# Working through a nanobody interface, side chain by side chain

The target is a bacterial protein containing a dinitrogenase iron-molybdenum cofactor biosynthesis domain, and the binder is a nanobody.

Target sequence: MNPLIAVTSQNRKTVTSHAGLCRKFWLYPIENGMPGERRLVELAKDESFRATPGGLPAALTGITAFISQGMGQGMLMRLQRMGVQGWITAEADPDAAVQAFLRGEASAQPEEHGPEQDHDHEDEDED

Starting nanobody: QVQLQESGGGLVQAGGSLRLSCAASGNISNLFWTGWYRQAPGKEREFVAAIYWNGSTDYADSVKGRFTISRDNAKNTVYLQMNSLKPEDTAVYYCASGYRSYWGQGTQVTVSS

Predicted complex (target, then binder):
Amino acid sequence: MNPLIAVTSQNRKTVTSHAGLCRKFWLYPIENGMPGERRLVELAKDESFRATPGGLPAALTGITAFISQGMGQGMLMRLQRMGVQGWITAEADPDAAVQAFLRGEASAQPEEHGPEQDHDHEDEDED
Amino acid sequence: QVQLQESGGGLVQAGGSLRLSCAASGNISNLFWTGWYRQAPGKEREFVAAIYWNGSTDYADSVKGRFTISRDNAKNTVYLQMNSLKPEDTAVYYCASGYRSYWGQGTQVTVSS
């Protein structure tokens, strides 16, 4: 089964700074050892990380890695329990973040105050 | 920082088998995947097979059912078992990792009719 990488991108242009507040993601399939054509997915209006304790929203079904510029310990623990590789990038460009991940670059440190980032209260319609 | 060394190539008759090895050394702590590519004379390098961090595998359509990729983590070595070889499998086979940042020097496989 081919890997599927999610990258947080609320504005569809750059990697999102706080994963728990994000509702839009680029999905990158890995095909023939290379990232394939990315597709944008968005959480349904009633869907959120908060609404799926111990799991992932349906829009992210089948991901094997989850990339953001920031996420808390709670998100990393959730991803680990699901066998999903969490990874915190310094890259602002989603394509560059995927390439850095695939090169094995080191993950940045998680956020110390992650519980507040897990609330689904940000303006998700801005775009 | 990461060196990849292929071995196991050679001359074999059609229908035969070979097993290629890719031994990794150096700073290998974050190699999330290892793959095999091949290049025939006058052609571009093409994907053959990959094995990823979770043990999942990926194959080019032209080799599915004939080739098997596997990994021995204790030896930091990835294998390509090639069965039912055909003349069109003739190529230099390259091992790659780190989003193709690390390449081996290649090993020649020649399949005679």

The target's site spans a helix carrying Q99, F101, L102 and R103, the G104 that follows it, and a loop from I30 to M34. Nearby lie M1, P3, I5, T64 and A65. Numbering runs sequentially along each chain, with no antibody scheme.

However believable they look, all structures and binding effects here are computed, not measured. Each candidate is built on the best design so far, the baseline, and compared with it.

## 1. Positions 98 and 101

This candidate changes G to A at position 98 and S to K at position 101, both in CDR3. It shows better predicted binding and becomes the baseline.

The binder's G98 only grazes the target's L102 and R103, whereas A98 rests against R103. Binder position 101 just brushes R103 with either side chain. The added methyl group may fill a small gap, but neither change is tested alone.

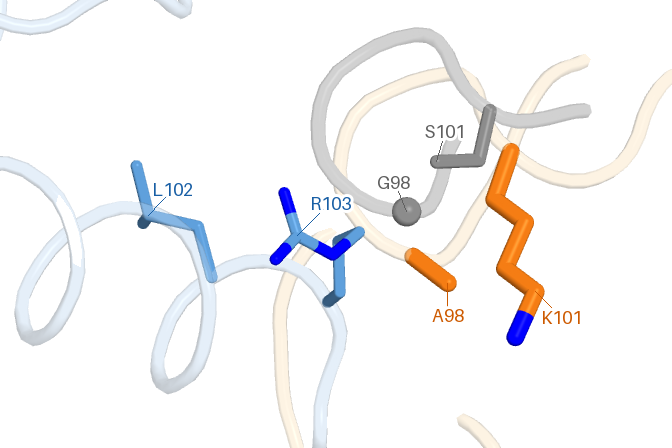
G to A at position 98 and S to K at position 101 near the target's L102 and R103, with old side chains gray, new ones orange and target residues blue. These views use one predicted model apiece and draw its polar contacts as dashes; the text counts only contacts that most of the models share.

## 2. Position 33

With W to L at position 33, in CDR1, the candidate is predicted to bind more strongly than the baseline, and replaces it.

Despite its bulk, the binder's W33 makes only glancing contact with the target's G33 and L102. L33 settles against that L102, suggesting that a smaller, flexible hydrophobic side chain fits here better than a rigid indole.

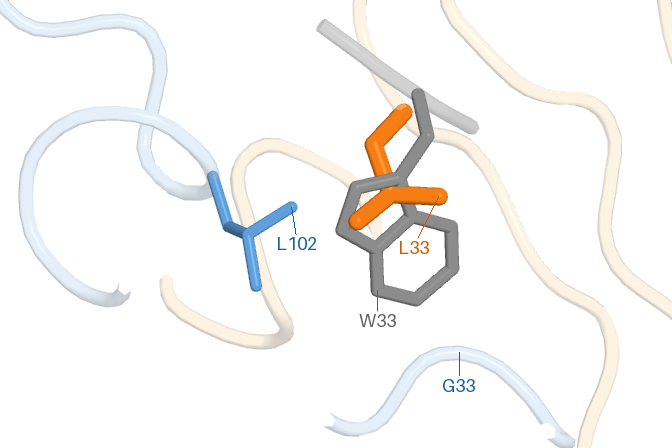
W to L at position 33, with the target's G33 and L102.

## 3. Position 101

After changing K to G at position 101, the binder's predicted hold on the target is much weaker.

The binder's K101 has no consistent target contact, yet the glycine candidate cannot be placed reliably. The contacts don't explain this. Glycine might loosen CDR3 by giving its backbone more freedom than serine or lysine allows.

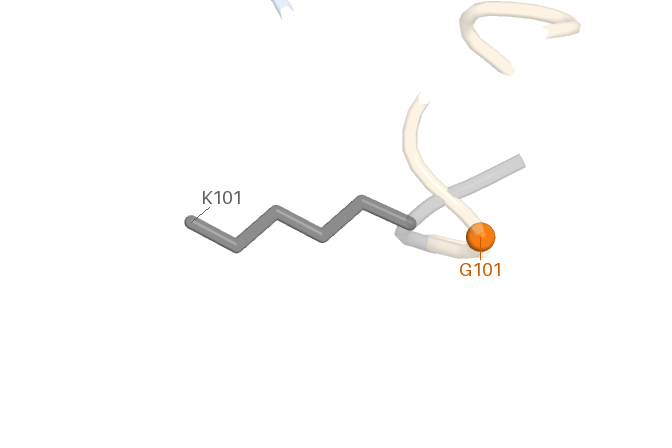
K to G at position 101, with no target residue near enough to draw.

## 4. Position 99

The candidate with Y to Q at position 99, in CDR3, shows much poorer predicted binding.

The binder's Y99 lies against the target's M34, P35, Q99, L102 and R103, spanning loop and helix. With glutamine, no dependable binding arrangement emerges. Presumably it gives up the ring's broad contact without supplying anything in exchange.

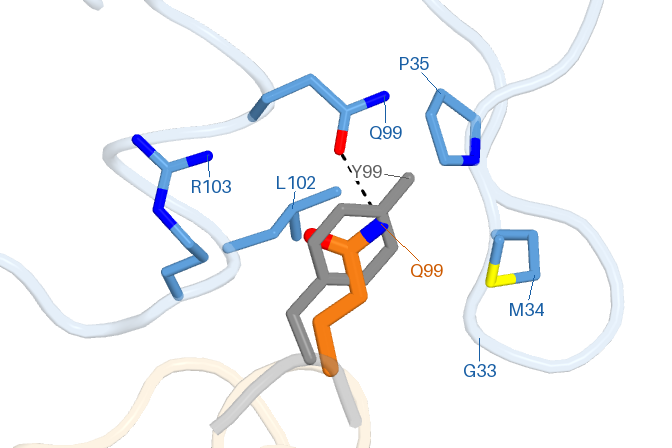
Y to Q at position 99, with the target's G33, M34, P35, Q99, L102 and R103.

## 5. Position 52

Changing Y to L at position 52, in CDR2, gives a candidate expected to bind far less strongly than the baseline.

The binder's Y52 sits against the target's P3, I30 and G33 and hydrogen-bonds to the G33 backbone. Leucine keeps the hydrophobicity but has neither the flat ring nor the hydroxyl. Either loss could be why the modelled complex becomes uncertain.

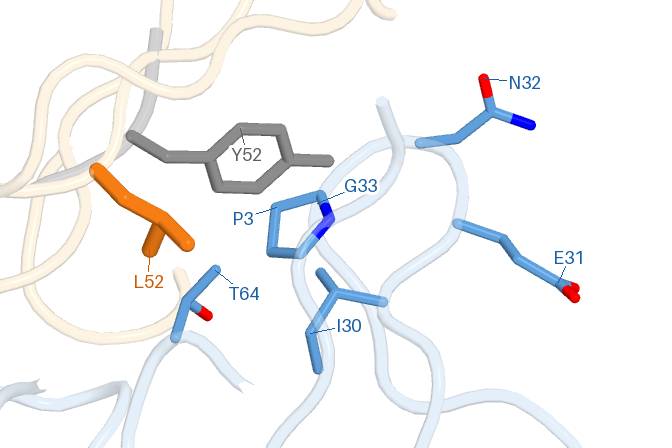
Y to L at position 52, with target residues including P3, I30 and G33.

## 6. Positions 59 and 99

This candidate combines Y to R at position 59, in CDR2, with Y to K at position 99. Its predicted hold on the target is stronger, making it the new baseline.

The binder's Y59 skims the target's N32, while R59 has no regular partner. K99 trades the tyrosine's broad packing for a hydrogen bond from its own backbone to the target's Q99.

The whole nanobody also shifts. Its V2 forms a backbone-to-backbone hydrogen bond with the target's R103, and its F32 leaves the target's G104 and gains P3 and I5. Its Y52 loses both packing and hydrogen bonding to the target's G33.

A ring at position 99 is therefore dispensable in this arrangement. The new seating may supply the compensation that the glutamine candidate lacks, though neither change can be credited individually.

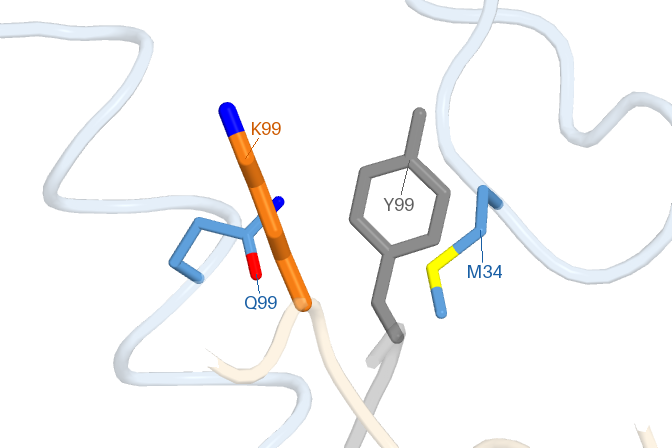
Y to K at position 99, with the target's M34 and Q99 and the old binder overlaid on the new pose.

## 7. Positions 33 and 97

The candidate with L to I at position 33 and S to F at position 97, in CDR3, shows much poorer predicted binding.

In the baseline, the binder's L33 contacts the target's I30, G33 and L102, and its S97 hydrogen-bonds to the L102 backbone. The candidate has no convincing placement. Isoleucine branches closer to the backbone, while phenylalanine adds bulk and removes a hydroxyl, so either could be responsible.

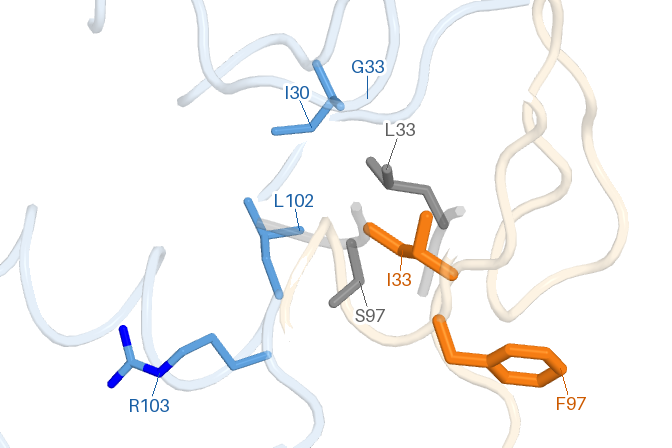
L to I at position 33 and S to F at position 97, with the target's I30, G33, L102 and R103.

## 8. Positions 33 and 98

With L to Y at position 33 and A to G at position 98, the candidate is predicted to bind far less strongly than the baseline.

The binder's L33 sits between the target's loop and L102, and its A98 leans on the target's L102 and R103. The modelling finds no reliable replacement for that arrangement. Tyrosine may crowd the former spot and glycine may underfill the latter, but their effects can't be separated.

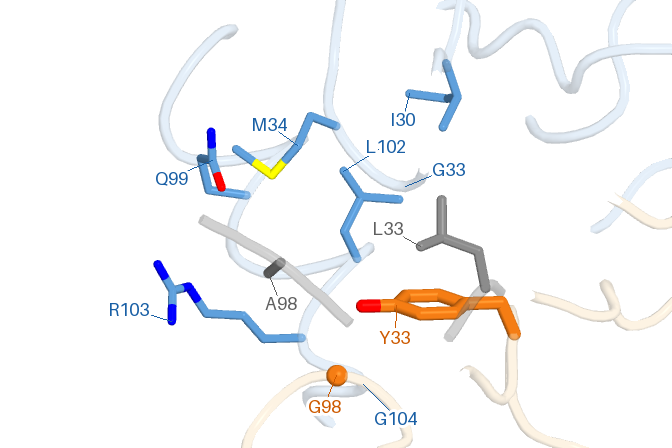
L to Y at position 33 and A to G at position 98, with target residues including I30, G33, L102 and R103.

## 9. Position 30

Changing N to R at position 30, in CDR1, strengthens the binder's predicted hold on the target. The change joins the baseline.

The binder's N30 reaches the target's G104 in the starting design but has no stable contact by now. R30 restores a hydrogen bond to that backbone, plausibly because arginine is long enough to bridge the gap. Meanwhile, the binder's Y52 gains the target's M1, and its L33 loses the target's I30.

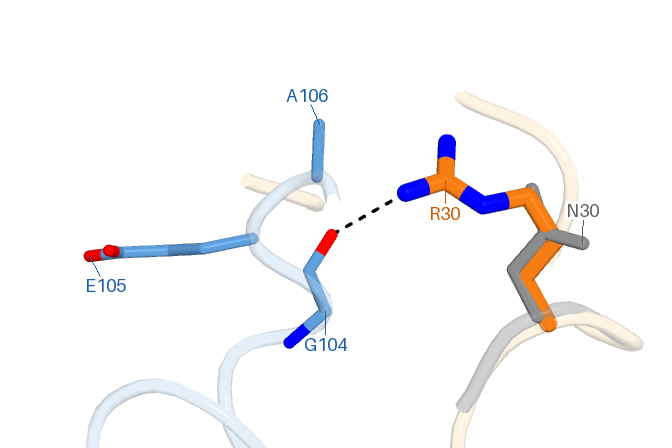
N to R at position 30, with the target's G104, E105 and A106.

## 10. Position 97

The candidate with S to K at position 97 shows much poorer predicted binding.

The binder's S97 hydrogen-bonds to the target's L102 backbone, and with lysine the complex is poorly defined. Lysine can donate hydrogen bonds too, but is probably too long for this close approach. A need for a small side chain would also fit the phenylalanine result.

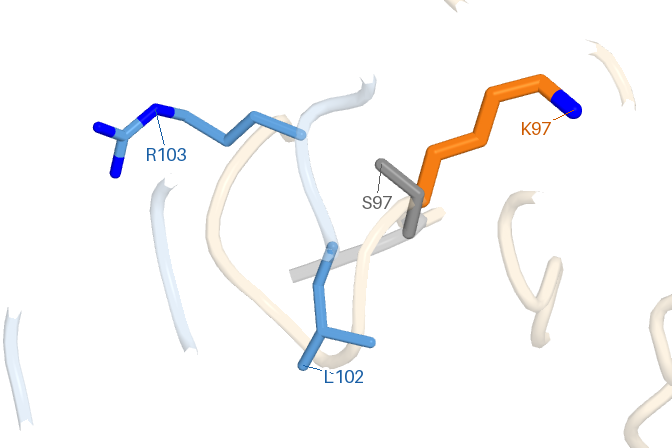
S to K at position 97, with the target's L102 and R103 and the candidate overlaid on the earlier pose.

## 11. Position 58

With V replacing D at position 58, in CDR2, the candidate is expected to bind far less strongly than the baseline.

The binder's D58 hydrogen-bonds to the backbone of the target's M1. Valine's side chain cannot do that and finds no lasting contact. The binder's Y52 also loses M1, suggesting that aspartate helps hold the target's N-terminus in place.

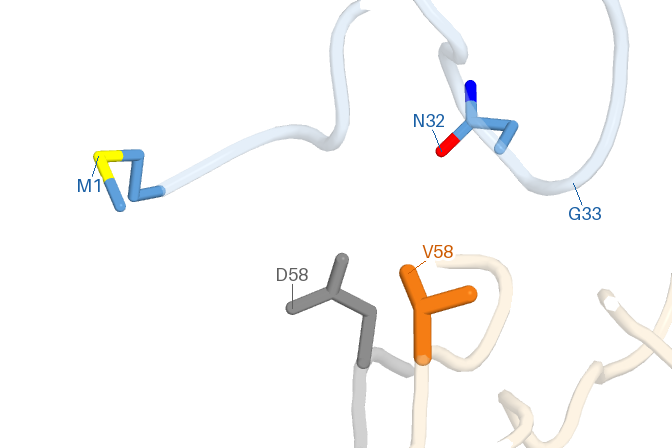
D to V at position 58, with the target's M1, N32 and G33.

## 12. Position 32

After changing F to E at position 32, in CDR1, the binder's predicted hold on the target is much weaker.

The binder's F32 nestles among the target's P3, I5, T64, A65, F101 and L102, a mostly nonpolar patch. The glutamate candidate has no trustworthy placement, likely because burying a charge there is costly and the ring's packing is gone.

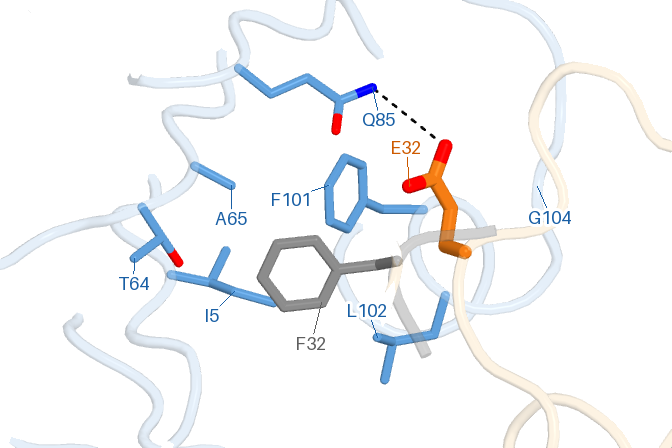
F to E at position 32, with target residues including I5, T64, A65, F101 and L102.

## 13. Positions 31 and 32

This candidate changes L to E at position 31 and F to Q at position 32, both in CDR1. It shows much poorer predicted binding.

The binder's L31 lightly touches the target's L102, R103 and G104, while E31 has no settled contact. Q32 keeps only the target's F101 and L102 from the phenylalanine's patch.

The nanobody shifts, and its Y52 regains the target's I30 and G33. However, its Q1 and V2 lose the target's R103, and its Y37 loses a hydrogen bond to the G33 backbone. Poorer filling of the patch is a plausible cause, although position 31 may contribute.

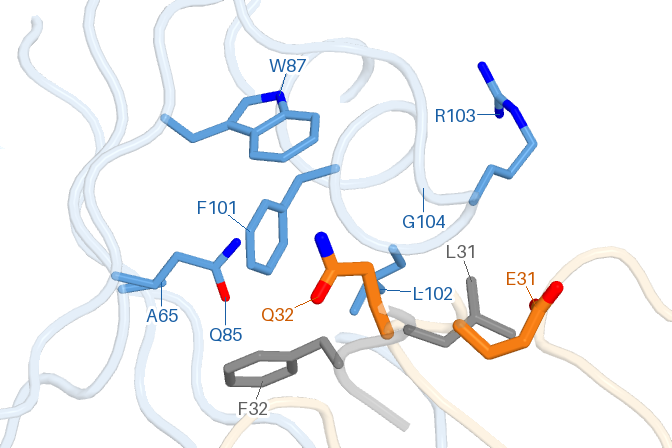
L to E at position 31 and F to Q at position 32, with target residues including A65, F101, L102 and R103.

## 14. Position 98

Changing A to L at position 98 gives a candidate predicted to bind far less strongly than the baseline.

The binder's A98 already fits against the target's L102 and R103, and with leucine the nanobody's position becomes unclear. There seems to be room for a methyl group but little more.

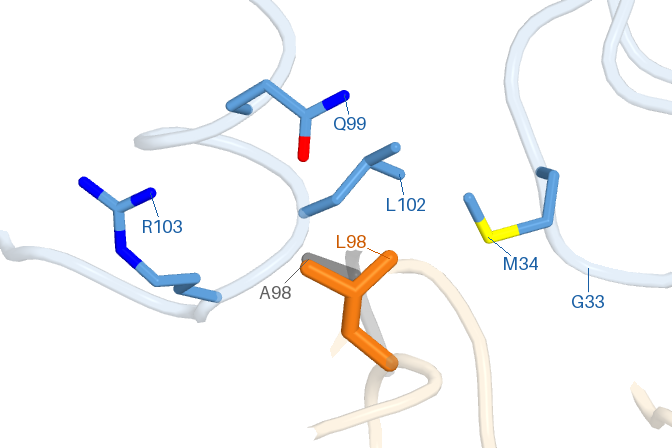
A to L at position 98, with target residues including Q99, L102 and R103.

## 15. Position 58

With D to G at position 58, the binder's predicted hold on the target is much weaker.

As with valine, the hydrogen bond to the target's M1 disappears, along with the binder's Y52 contact there. Since glycine cannot crowd anything, the shared problem is more likely the missing carboxylate.

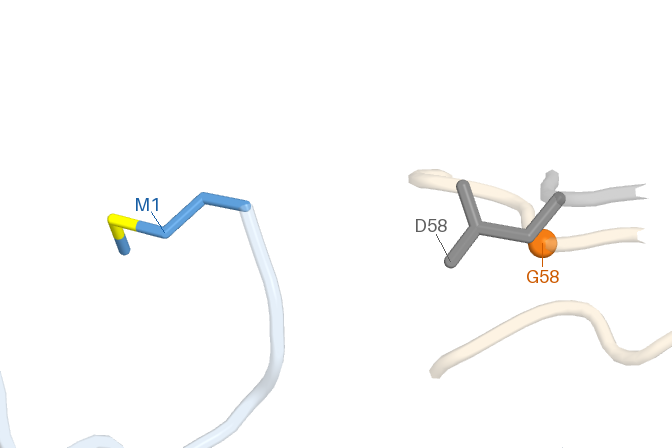
D to G at position 58, with the target's M1.

## 16. Positions 32 and 33

The candidate with F to L at position 32 and L to I at position 33 shows much poorer predicted binding.

The binder's L32 retains only the target's F101 and L102, while its I33 keeps the target's G33 and adds L102. The nanobody shifts, and its Y52 again recovers the target's I30 and G33. Its Q1 and V2 lose the target's R103, and its R30 loses the G104 hydrogen bond.

The resemblance to the Q32 candidate suggests that position 32 needs the ring's size and shape as well as hydrophobicity. Isoleucine is never tested alone, so its share remains open.

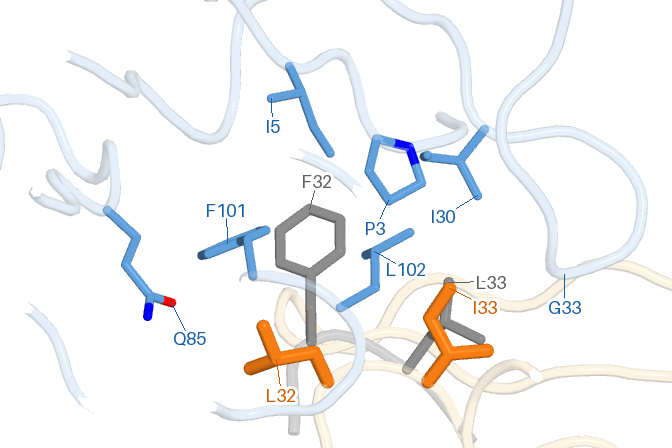
F to L at position 32 and L to I at position 33, with target residues including P3, I5, G33, F101 and L102.

## The resulting design

Candidate 9 is the best overall, with far better predicted binding than the start and a confidently modelled interface. It carries the new residues R30, L33, R59, A98, K99 and K101.

Final nanobody: QVQLQESGGGLVQAGGSLRLSCAASGNISRLFLTGWYRQAPGKEREFVAAIYWNGSTDRADSVKGRFTISRDNAKNTVYLQMNSLKPEDTAVYYCASAKRKYWGQGTQVTVSS

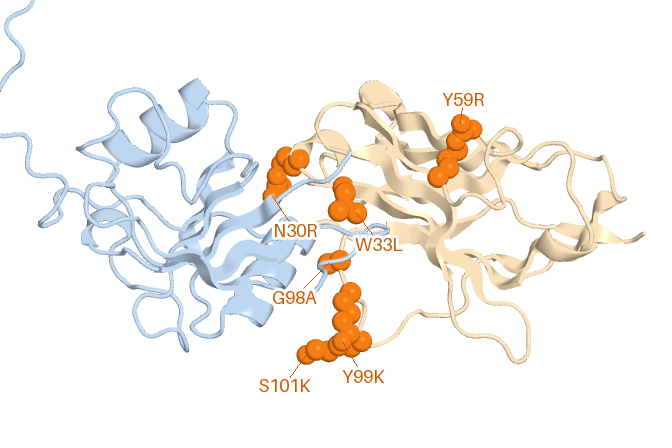
The final complex, with the target pale blue, the binder pale orange and side chains that differ from the start as orange spheres.

## What this target wants from a binder

The predictions favor an aromatic ring at binder position 32, filling the patch around the target's P3, I5 and F101. The binder's Y52 and W53 cover the target's N-terminus alongside it, and leucine is the preferred side chain tried at binder position 33.

They also favor hydrogen bonds to the target's backbone: a long R30 to G104, a short S97 to L102, and D58 to M1. Binder position 98 suits a small alanine against the helix. The nanobody's framework contributes too, with Q1 and V2 at the target's R103, and Y37, F47 and W103 along its N32 to M34 loop. K99 is supported only together with R59.

On this computed evidence, avoid charged or smaller side chains at binder position 32, bulk at 97 or 98, and losing the carboxylate at 58. Leucine at 52, glutamine at 99 and glycine at 101 are also disfavored in the backgrounds tested.